Interviewer: The target is a galectin-9-like protein from Laurasiatheria: MAQASYTNPVVSITGIIQGGLQVGHKITITGTVRPSGGNRFAVNFQTGYNDNDIAFHFNPRFEEGGYVVCNTKQKGSWGPEERMIQFPFQRGSSFELCFHVKSSEFKVTVNGKPFMEYAHRVPFNPVDTICITGIVKLSSIKFQI

The starting antibody Fv, numbered sequentially along each chain, is: VH: QVQLVQSGAEVKKPGSSVKVSCKASGGIVSSLVISWVRQAPGQGLEWMGWILSLYGKTNYAQKFQGRVIITADESSNTAYMELNSLKSEDTAVYYCAKAVVDRIGGIVFFPDYRFDIWGQGTMVTVSS VL: DIVLTQTPLSLPVSLGDQASISCRSSQSLLSLTGDNLLHWYLQKPGQSPKLLIYKASNRFSGVPDRFSGSGSGTDFTLKISRVEAEDLGVYFCSQVSNLLTVTFGAGTKLELK

The two are predicted to dock like this:
Amino acid sequence: MAQASYTNPVVSITGIIQGGLQVGHKITITGTVRPSGGNRFAVNFQTGYNDNDIAFHFNPRFEEGGYVVCNTKQKGSWGPEERMIQFPFQRGSSFELCFHVKSSEFKVTVNGKPFMEYAHRVPFNPVDTICITGIVKLSSIKFQI
Amino acid sequence: QVQLVQSGAEVKKPGSSVKVSCKASGGIVSSLVISWVRQAPGQGLEWMGWILSLYGKTNYAQKFQGRVIITADESSNTAYMELNSLKSEDTAVYYCAKAVVDRIGGIVFFPDYRFDIWGQGTMVTVSS
Amino acid sequence: DIVLTQTPLSLPVSLGDQASISCRSSQSLLSLTGDNLLHWYLQKPGQSPKLLIYKASNRFSGVPDRFSGSGSGTDFTLKISRVEAEDLGVYFCSQVSNLLTVTFGAGTKLELK
Repeated sequence: MAQASYTNPVVSITGIIQGGLQVGHKITITGTVRPSGGNRFAVNFQTGYNDNDIAFHFNPRFEEGGYVVCNTKQKGSWGPEERMIQFPFQRGSSFELCFHVKSSEFKVTVNGKPFMEYAHRVPFNPVDTICITGIVKLSSIKFQI
Repeated sequence: QVQLVQSGAEVKKPGSSVKVSCKASGGIVSSLVISWVRQAPGQGLEWMGWILSLYGKTNYAQKFQGRVIITADESSNTAYMELNSLKSEDTAVYYCAKAVVDRIGGIVFFPDYRFDIWGQGTMVTVSS
Repeated sequence: DIVLTQTPLSLPVSLGDQASISCRSSQSLLSLTGDNLLHWYLQKPGQSPKLLIYKASNRFSGVPDRFSGSGSGTDFTLKISRVEAEDLGVYFCSQVSNLLTVTFGAGTKLELK
């Protein structure tokens, strides 16, 4: 599996979550997909500041008509991909992306509508970092319990 | 209104350790992001690491990994930087500095890492 | 591993001159919010560094309007319209990496003559 590199890197946005992720946490990201400068963006729920341990990698790809890849990385190794062919993002358009932490899964909504669920492959309570990168311009991040 | 006041100058031998203190006032040290920055005589600024102790988090520059330990003590409202296995090239003024952060609920964002408050500096001399 | 290159390393001036200091980054410093994450500090002789300009162009509280910052992406400039004696010292630019680490430029010494 080849991973495309994006060509116009932009400084990522990193947040540190007090006490780690917990059931009931809701993270809402509002932004705009840039019209150019690459084909992908990602939201990582991870442990630490590097990308070795990612509980939930949420990766929209503006390739082949658009699809979203979701995965988990443990000690530098990716697990099997989950792909969503329904693609709710559009270049140049704004979006609202919300992650709800539930006991069995992450529930993801896009623009107020249910999009997908990602079953926990690893414990989520060690997740202390959210990292956003790629072809987006962020407007806001909101955190609710 | 935050102020940072550092401990006094120290003279150390190679191979020993130094622990510099940074006492906060006008704010609670555990809620601040405190960085340590050093400056060798006649040289530029070199970032060493930061602590956000309320969240149990530290980050260190790769150059200092394994030699630096940054801590905070809430009861004394003081941050500390300990540098081990000292060498003559560790002779420098050591500063603590407060980073500006954004808080969104229980998430702390480091939007730009500007240092708005600095301690007065602590001279550490390593000589045989 | 972002490198900041400041030029010149020494800038002799007369009082009242304009001064211009450059900071060039090996990678873009544009953040996902649209801000350029490049800051300027002044260290006067015998003092701690003090924040001067943040996010490329914003003057910190108490900084005179003769100081201005500009630039985007990889190329940034600090200008002083009329140098005063209190402006003498060493100017540093800084940036943050994606791993939440900080680097500084080597510094530019603003000095008389």

Designer: All structures and binding effects discussed here are computed predictions, not measurements.

Interviewer: The first trial swaps L:T101L. With H: and L: marking the antibody's heavy and light chains, and target residues left unprefixed, what does L:T101 touch?

Designer: Nothing consistently, though it lies in CDR-L3. The swap ranks level with the starting design, which remains the template, our running best. Leucine also stays off the target.

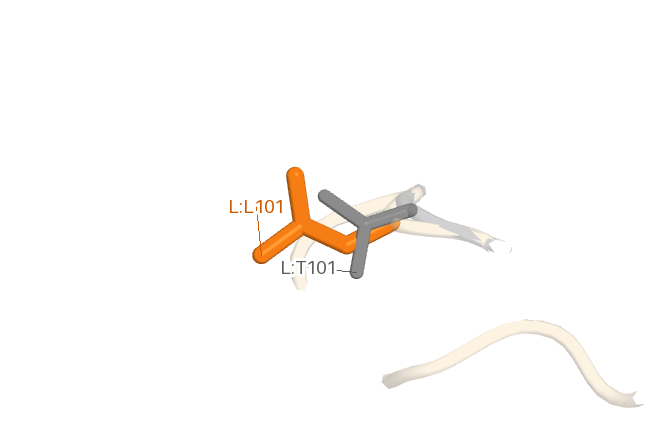
L:T101L, with the old side chain gray and the new one orange; target residues, blue in these close-ups, are too distant to appear. The close-ups each come from a single predicted structure, whose polar contacts are dashed; only those that persist from model to model count as bonds in the text.

Interviewer: What about H:F109Y with L:N98T?

Designer: H:F109, in CDR-H3, lies against I13, T14, G15, I130 and I141, while L:N98 hydrogen-bonds to S12. The pair ranks lower. The pose shifts, tyrosine leaves that patch for I16, and the S12 hydrogen bonds disappear. A hydroxyl may suit this greasy patch poorly, but either swap could be responsible.

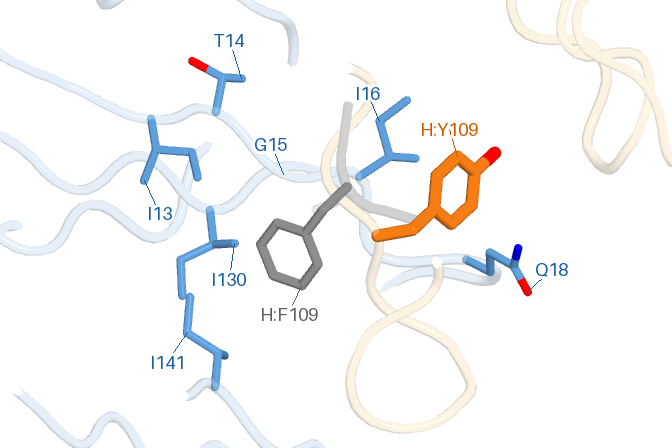
H:F109Y near I13, T14, G15, I16, I130 and I141.

Interviewer: And H:W50Y, in CDR-H2?

Designer: The tryptophan rests against I16 and Y49. The predicted effect is negative. Tyrosine holds neither contact, and the backbone hydrogen bond from H:T58 to Y49 is lost. The smaller ring probably cannot span the gap.

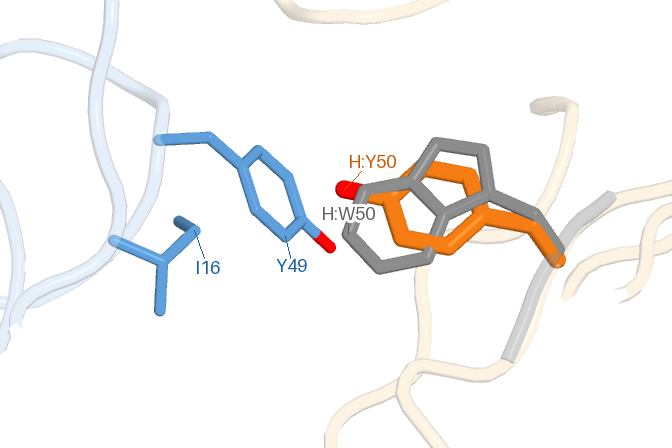
H:W50Y with I16 and Y49.

Interviewer: How does L:L30P fare?

Designer: This CDR-L1 leucine makes a backbone hydrogen bond with V11. Proline ranks lower. It only grazes V11, and neighboring L:L32 loses its own bond there. Proline's rigid ring and missing amide hydrogen likely disrupt the backbone pairing.

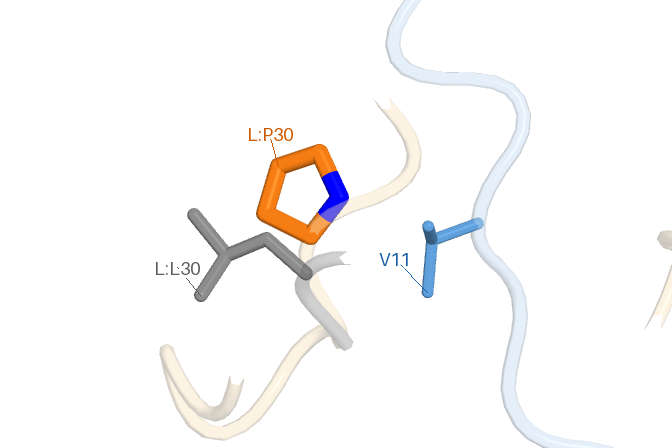
L:L30P beside V11.

Interviewer: Next is H:N59Y.

Designer: The asparagine sits against Y49, and replacing it has a negative predicted effect. Tyrosine reaches both I16 and Y49, but H:W50 loses both, suggesting that the new ring displaces a useful neighbor.

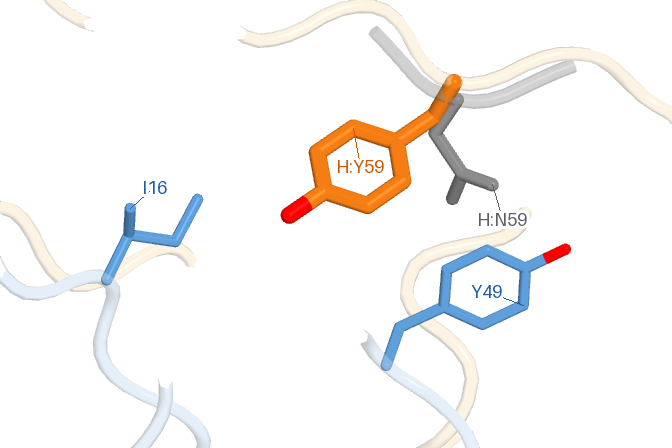
H:N59Y with I16 and Y49.

Interviewer: What happens with H:W50V and H:F109Q together?

Designer: H:W50 covers I16 and Y49, and H:F109 the patch around I13 and I130. The design ranks lower. Valine loses touch with the target, and glutamine has only a backbone bond to I16. Losing aromatic surface is a plausible cause, though the two effects cannot be separated.

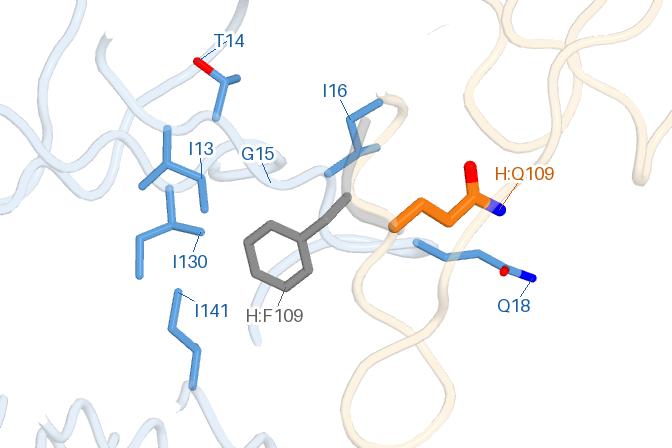
H:F109Q near I13, G15, I16, I130 and I141.

Interviewer: What about H:I107L?

Designer: This CDR-H3 isoleucine nestles against G15, I17 and F143. Leucine ranks lower, retaining only F143. The two are similarly hydrophobic, so the position of the branch probably matters.

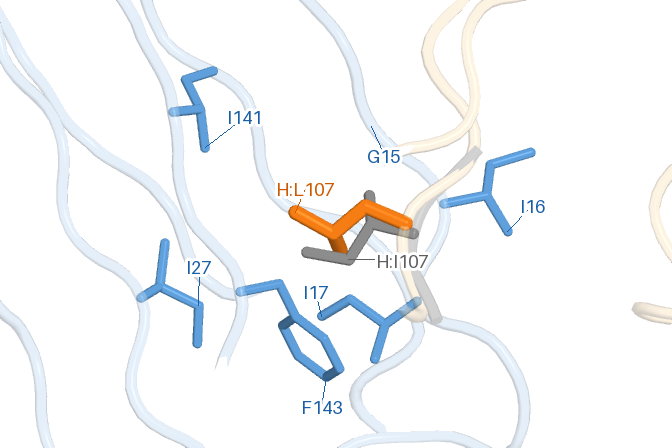
H:I107L among G15, I17, I27 and F143.

Interviewer: Then H:G105D with L:L100P?

Designer: H:G105 just brushes F143, while L:L100 contacts T14 and Y49. Together, their predicted effect is negative. Aspartate hydrogen-bonds to the F143 backbone, but proline gives up T14, and H:Y55 loses I16 and I17. The lost packing may outweigh the new bond.

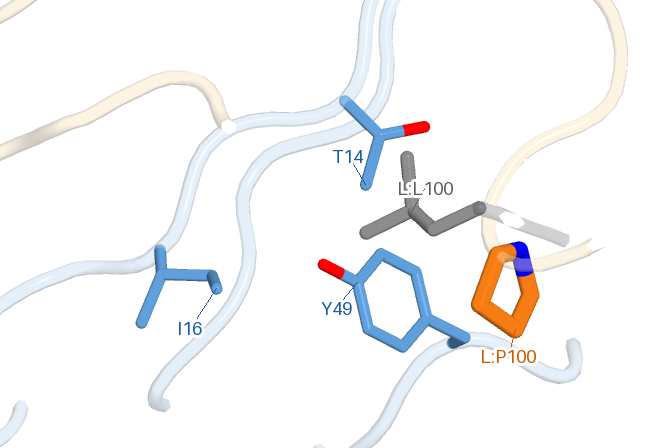
L:L100P with T14, I16 and Y49.

Interviewer: How about H:Y55R with L:L99M?

Designer: H:Y55 lies along I16, I17 and Q18, and L:L99 meets N50. This combination ranks lower. In a shifted pose, methionine adds Y49, but arginine merely skims G19. Losing the ring may be costly, although neither swap is tested alone.

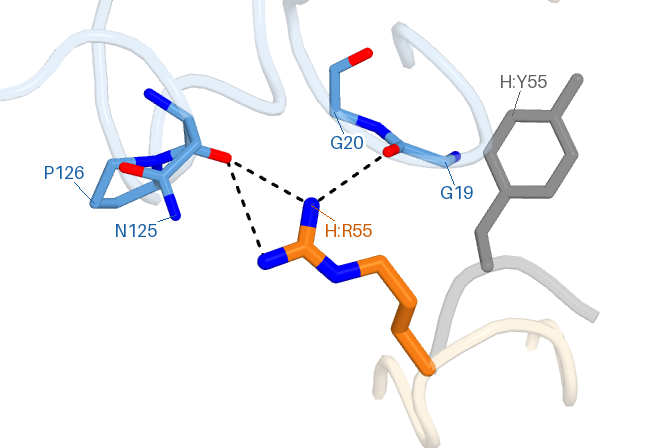
H:Y55R near G19, G20, N125 and P126, with the old binder laid onto the new pose.

Interviewer: And L:L32D with L:L100D?

Designer: L:L32 tucks among V10, S12, I13, I132 and L138, with backbone bonds to V11 and L138. L:L100 touches T14 and Y49. The pair ranks far lower. No reliable pose emerges, so new contacts are unknown. Placing charges on largely nonpolar surfaces is the likely problem.

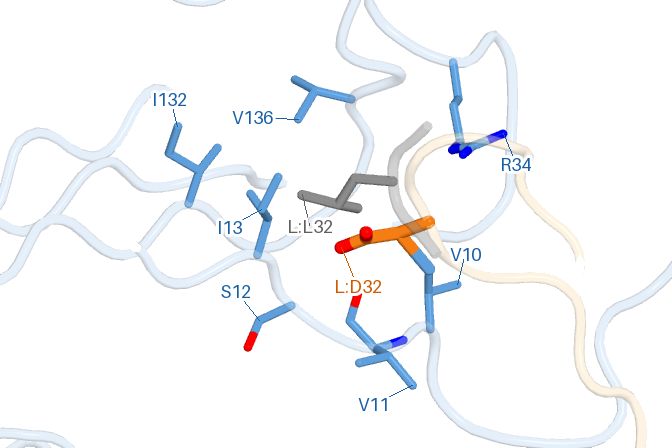
L:L32D near V10, V11, S12, I13 and I132.

Interviewer: What does H:I104V do?

Designer: The isoleucine leans on I141 and K142. The predicted effect is neutral, and the template stays. Valine keeps only K142, so the I141 contact seems dispensable here.

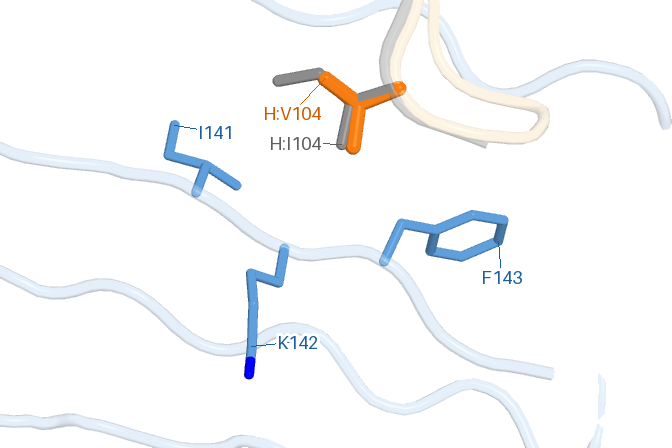
H:I104V beside I141, K142 and F143.

Interviewer: And H:G106L?

Designer: The glycine makes a backbone hydrogen bond with Q18. Leucine ranks higher and enters the template. It preserves that bond and adds packing against Q18 and F143, probably filling space that glycine leaves empty.

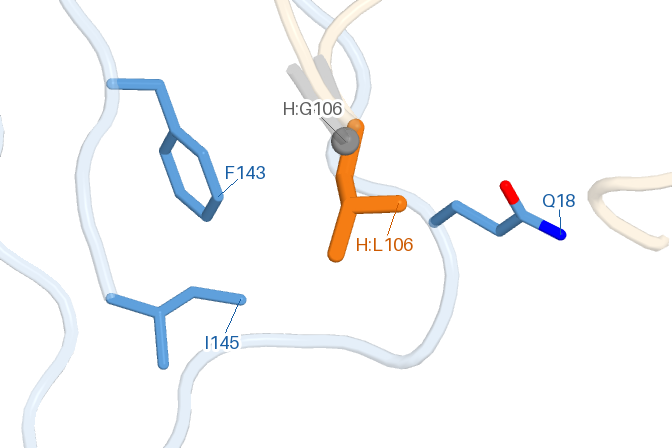
H:G106L with Q18, F143 and I145.

Interviewer: What about L:L99R?

Designer: The leucine contacts N50. Arginine ranks lower and is not kept. It still meets N50, but the H:T58 bond to Y49 disappears, which may account for the drop.

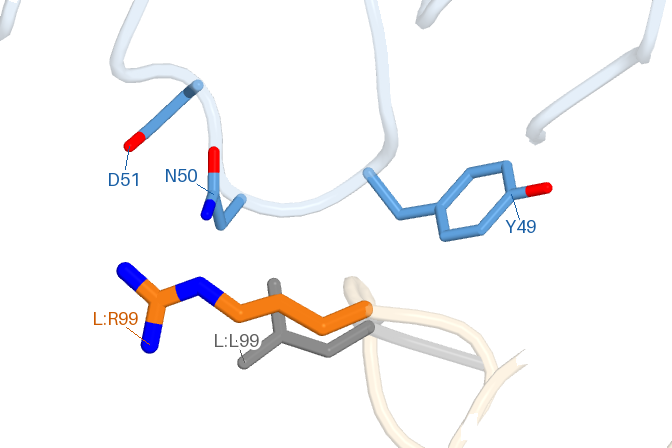
L:L99R near Y49, N50 and D51.

Interviewer: Next comes H:D112G.

Designer: This CDR-H3 aspartate has no lasting contact with the target. The predicted effect is positive, so the swap joins the template. Glycine makes no contact either, but others rearrange: H:L52 gains Q18, H:Y55 trades I16 and I17 for G19, and H:L106 leaves Q18. Loop flexibility or the removed charge could matter, but the contacts offer no clear explanation.

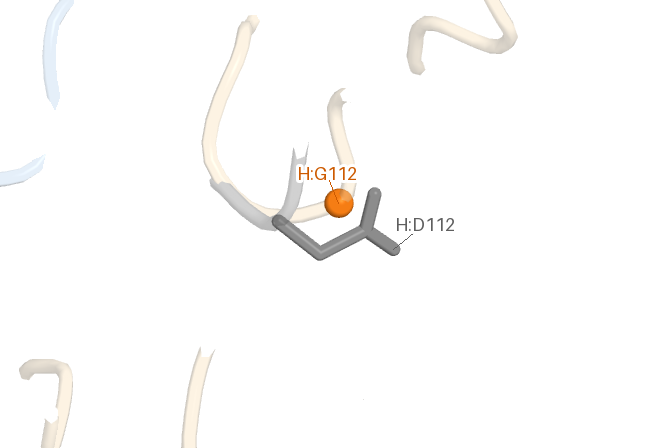
H:D112G, with no target residue near enough to draw.

Interviewer: What about H:P111D with L:L99R?

Designer: H:P111 touches I13, and L:L99 touches N50. The pair ranks higher, and both swaps carry forward. Aspartate keeps I13, while arginine only brushes Y49 and N50, which does not explain the gain. L:L99R alone ranks lower on the earlier template, but H:D112G is now present too, so H:P111D cannot take sole credit.

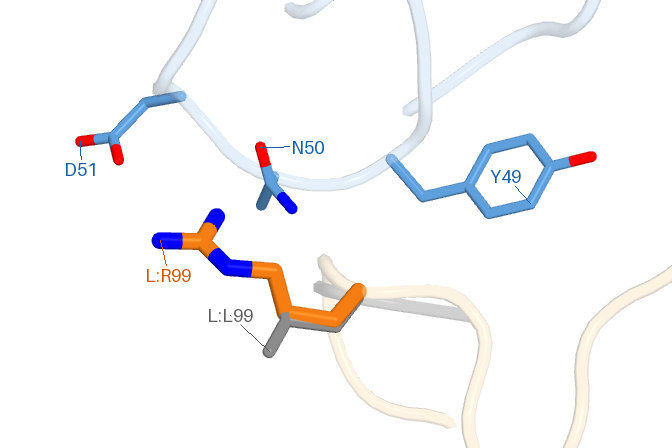
L:L99R beside Y49, N50 and D51.

Interviewer: And H:L106Y?

Designer: The leucine bonds to Q18 through its backbone and rests against F143. The ranking is essentially unchanged, so leucine stays. Tyrosine keeps both interactions and reaches I145, suggesting room for a ring but little reward.

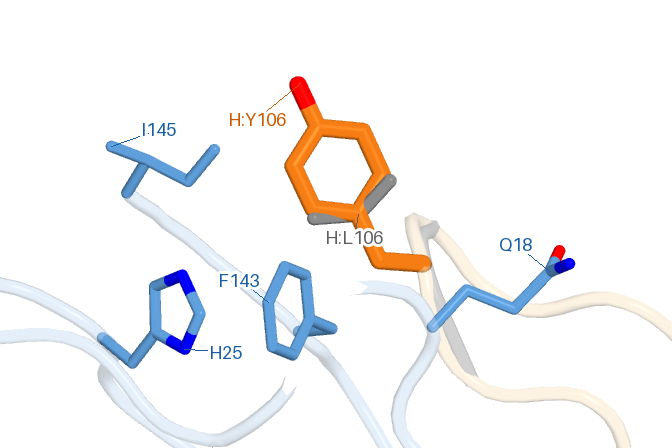
H:L106Y among Q18, H25, F143 and I145.

Interviewer: How do H:R103N and H:I104L fare together?

Designer: In the template, H:R103 hydrogen-bonds to Q18, and H:I104 contacts I141 and K142. The predicted effect is strongly negative. Asparagine scarcely reaches Q18, leucine keeps only I141, and H:I107 trades I27 for I17. Arginine's reach may matter, as may the branching at H:104 that isoleucine and valine share. This trial cannot separate them.

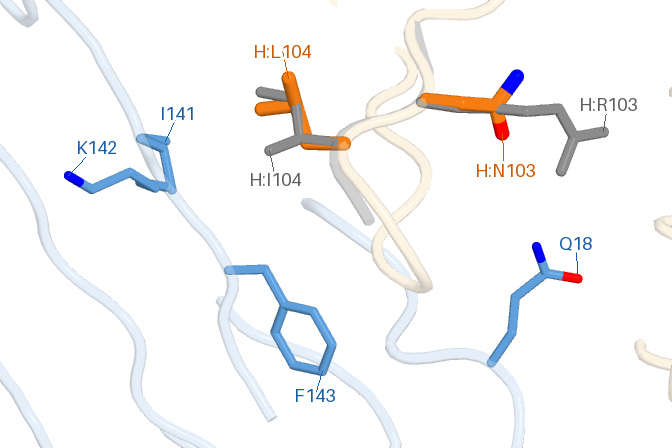
H:R103N and H:I104L with Q18, I141, K142 and F143.

Interviewer: Which design comes out best overall?

Designer: The one carrying H:G106L, H:P111D, H:D112G and L:L99R. It ranks far higher than the start and has a confidently predicted interface. Its sequence is: VH: QVQLVQSGAEVKKPGSSVKVSCKASGGIVSSLVISWVRQAPGQGLEWMGWILSLYGKTNYAQKFQGRVIITADESSNTAYMELNSLKSEDTAVYYCAKAVVDRIGLIVFFDGYRFDIWGQGTMVTVSS VL: DIVLTQTPLSLPVSLGDQASISCRSSQSLLSLTGDNLLHWYLQKPGQSPKLLIYKASNRFSGVPDRFSGSGSGTDFTLKISRVEAEDLGVYFCSQVSNRLTVTFGAGTKLELK

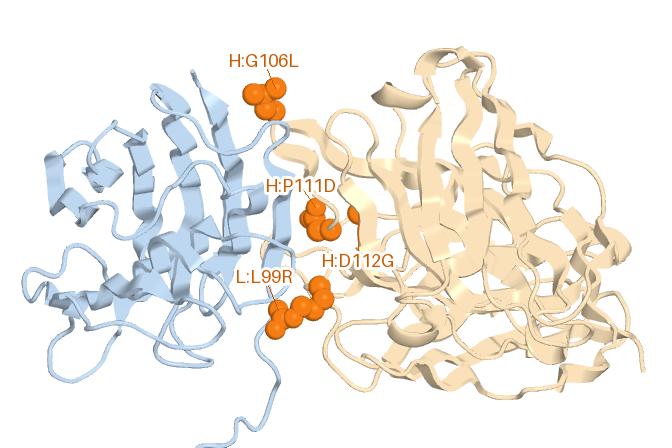
The final complex, with the target pale blue, the binder pale orange and the changed side chains as orange spheres.

Interviewer: So what does this target want from a binder?

Designer: The predictions favor hydrophobic side chains along the target's S12 to Q18 strand and its neighbors, supported by backbone hydrogen bonds from CDR-H3. That means isoleucine at H:107, leucine or tyrosine at H:106 against F143, and isoleucine or valine at H:104. Tryptophan at H:50 spans I16 and Y49, best with a small neighbor at H:59.

Paired swaps give less certain support to phenylalanine at H:109, tyrosine at H:55, leucines at L:32 and L:100, and hydrogen bonds from H:R103 to Q18 and L:N98 to S12. The salt bridge between H:K57 and D128 persists in the final model but is never tested directly. Glycine is favored at H:112, while H:D111 and L:R99 are supported only together.

The predictions argue against proline at L:30, charges on the leucines' nonpolar patches, and added bulk that gains a contact by displacing a neighbor.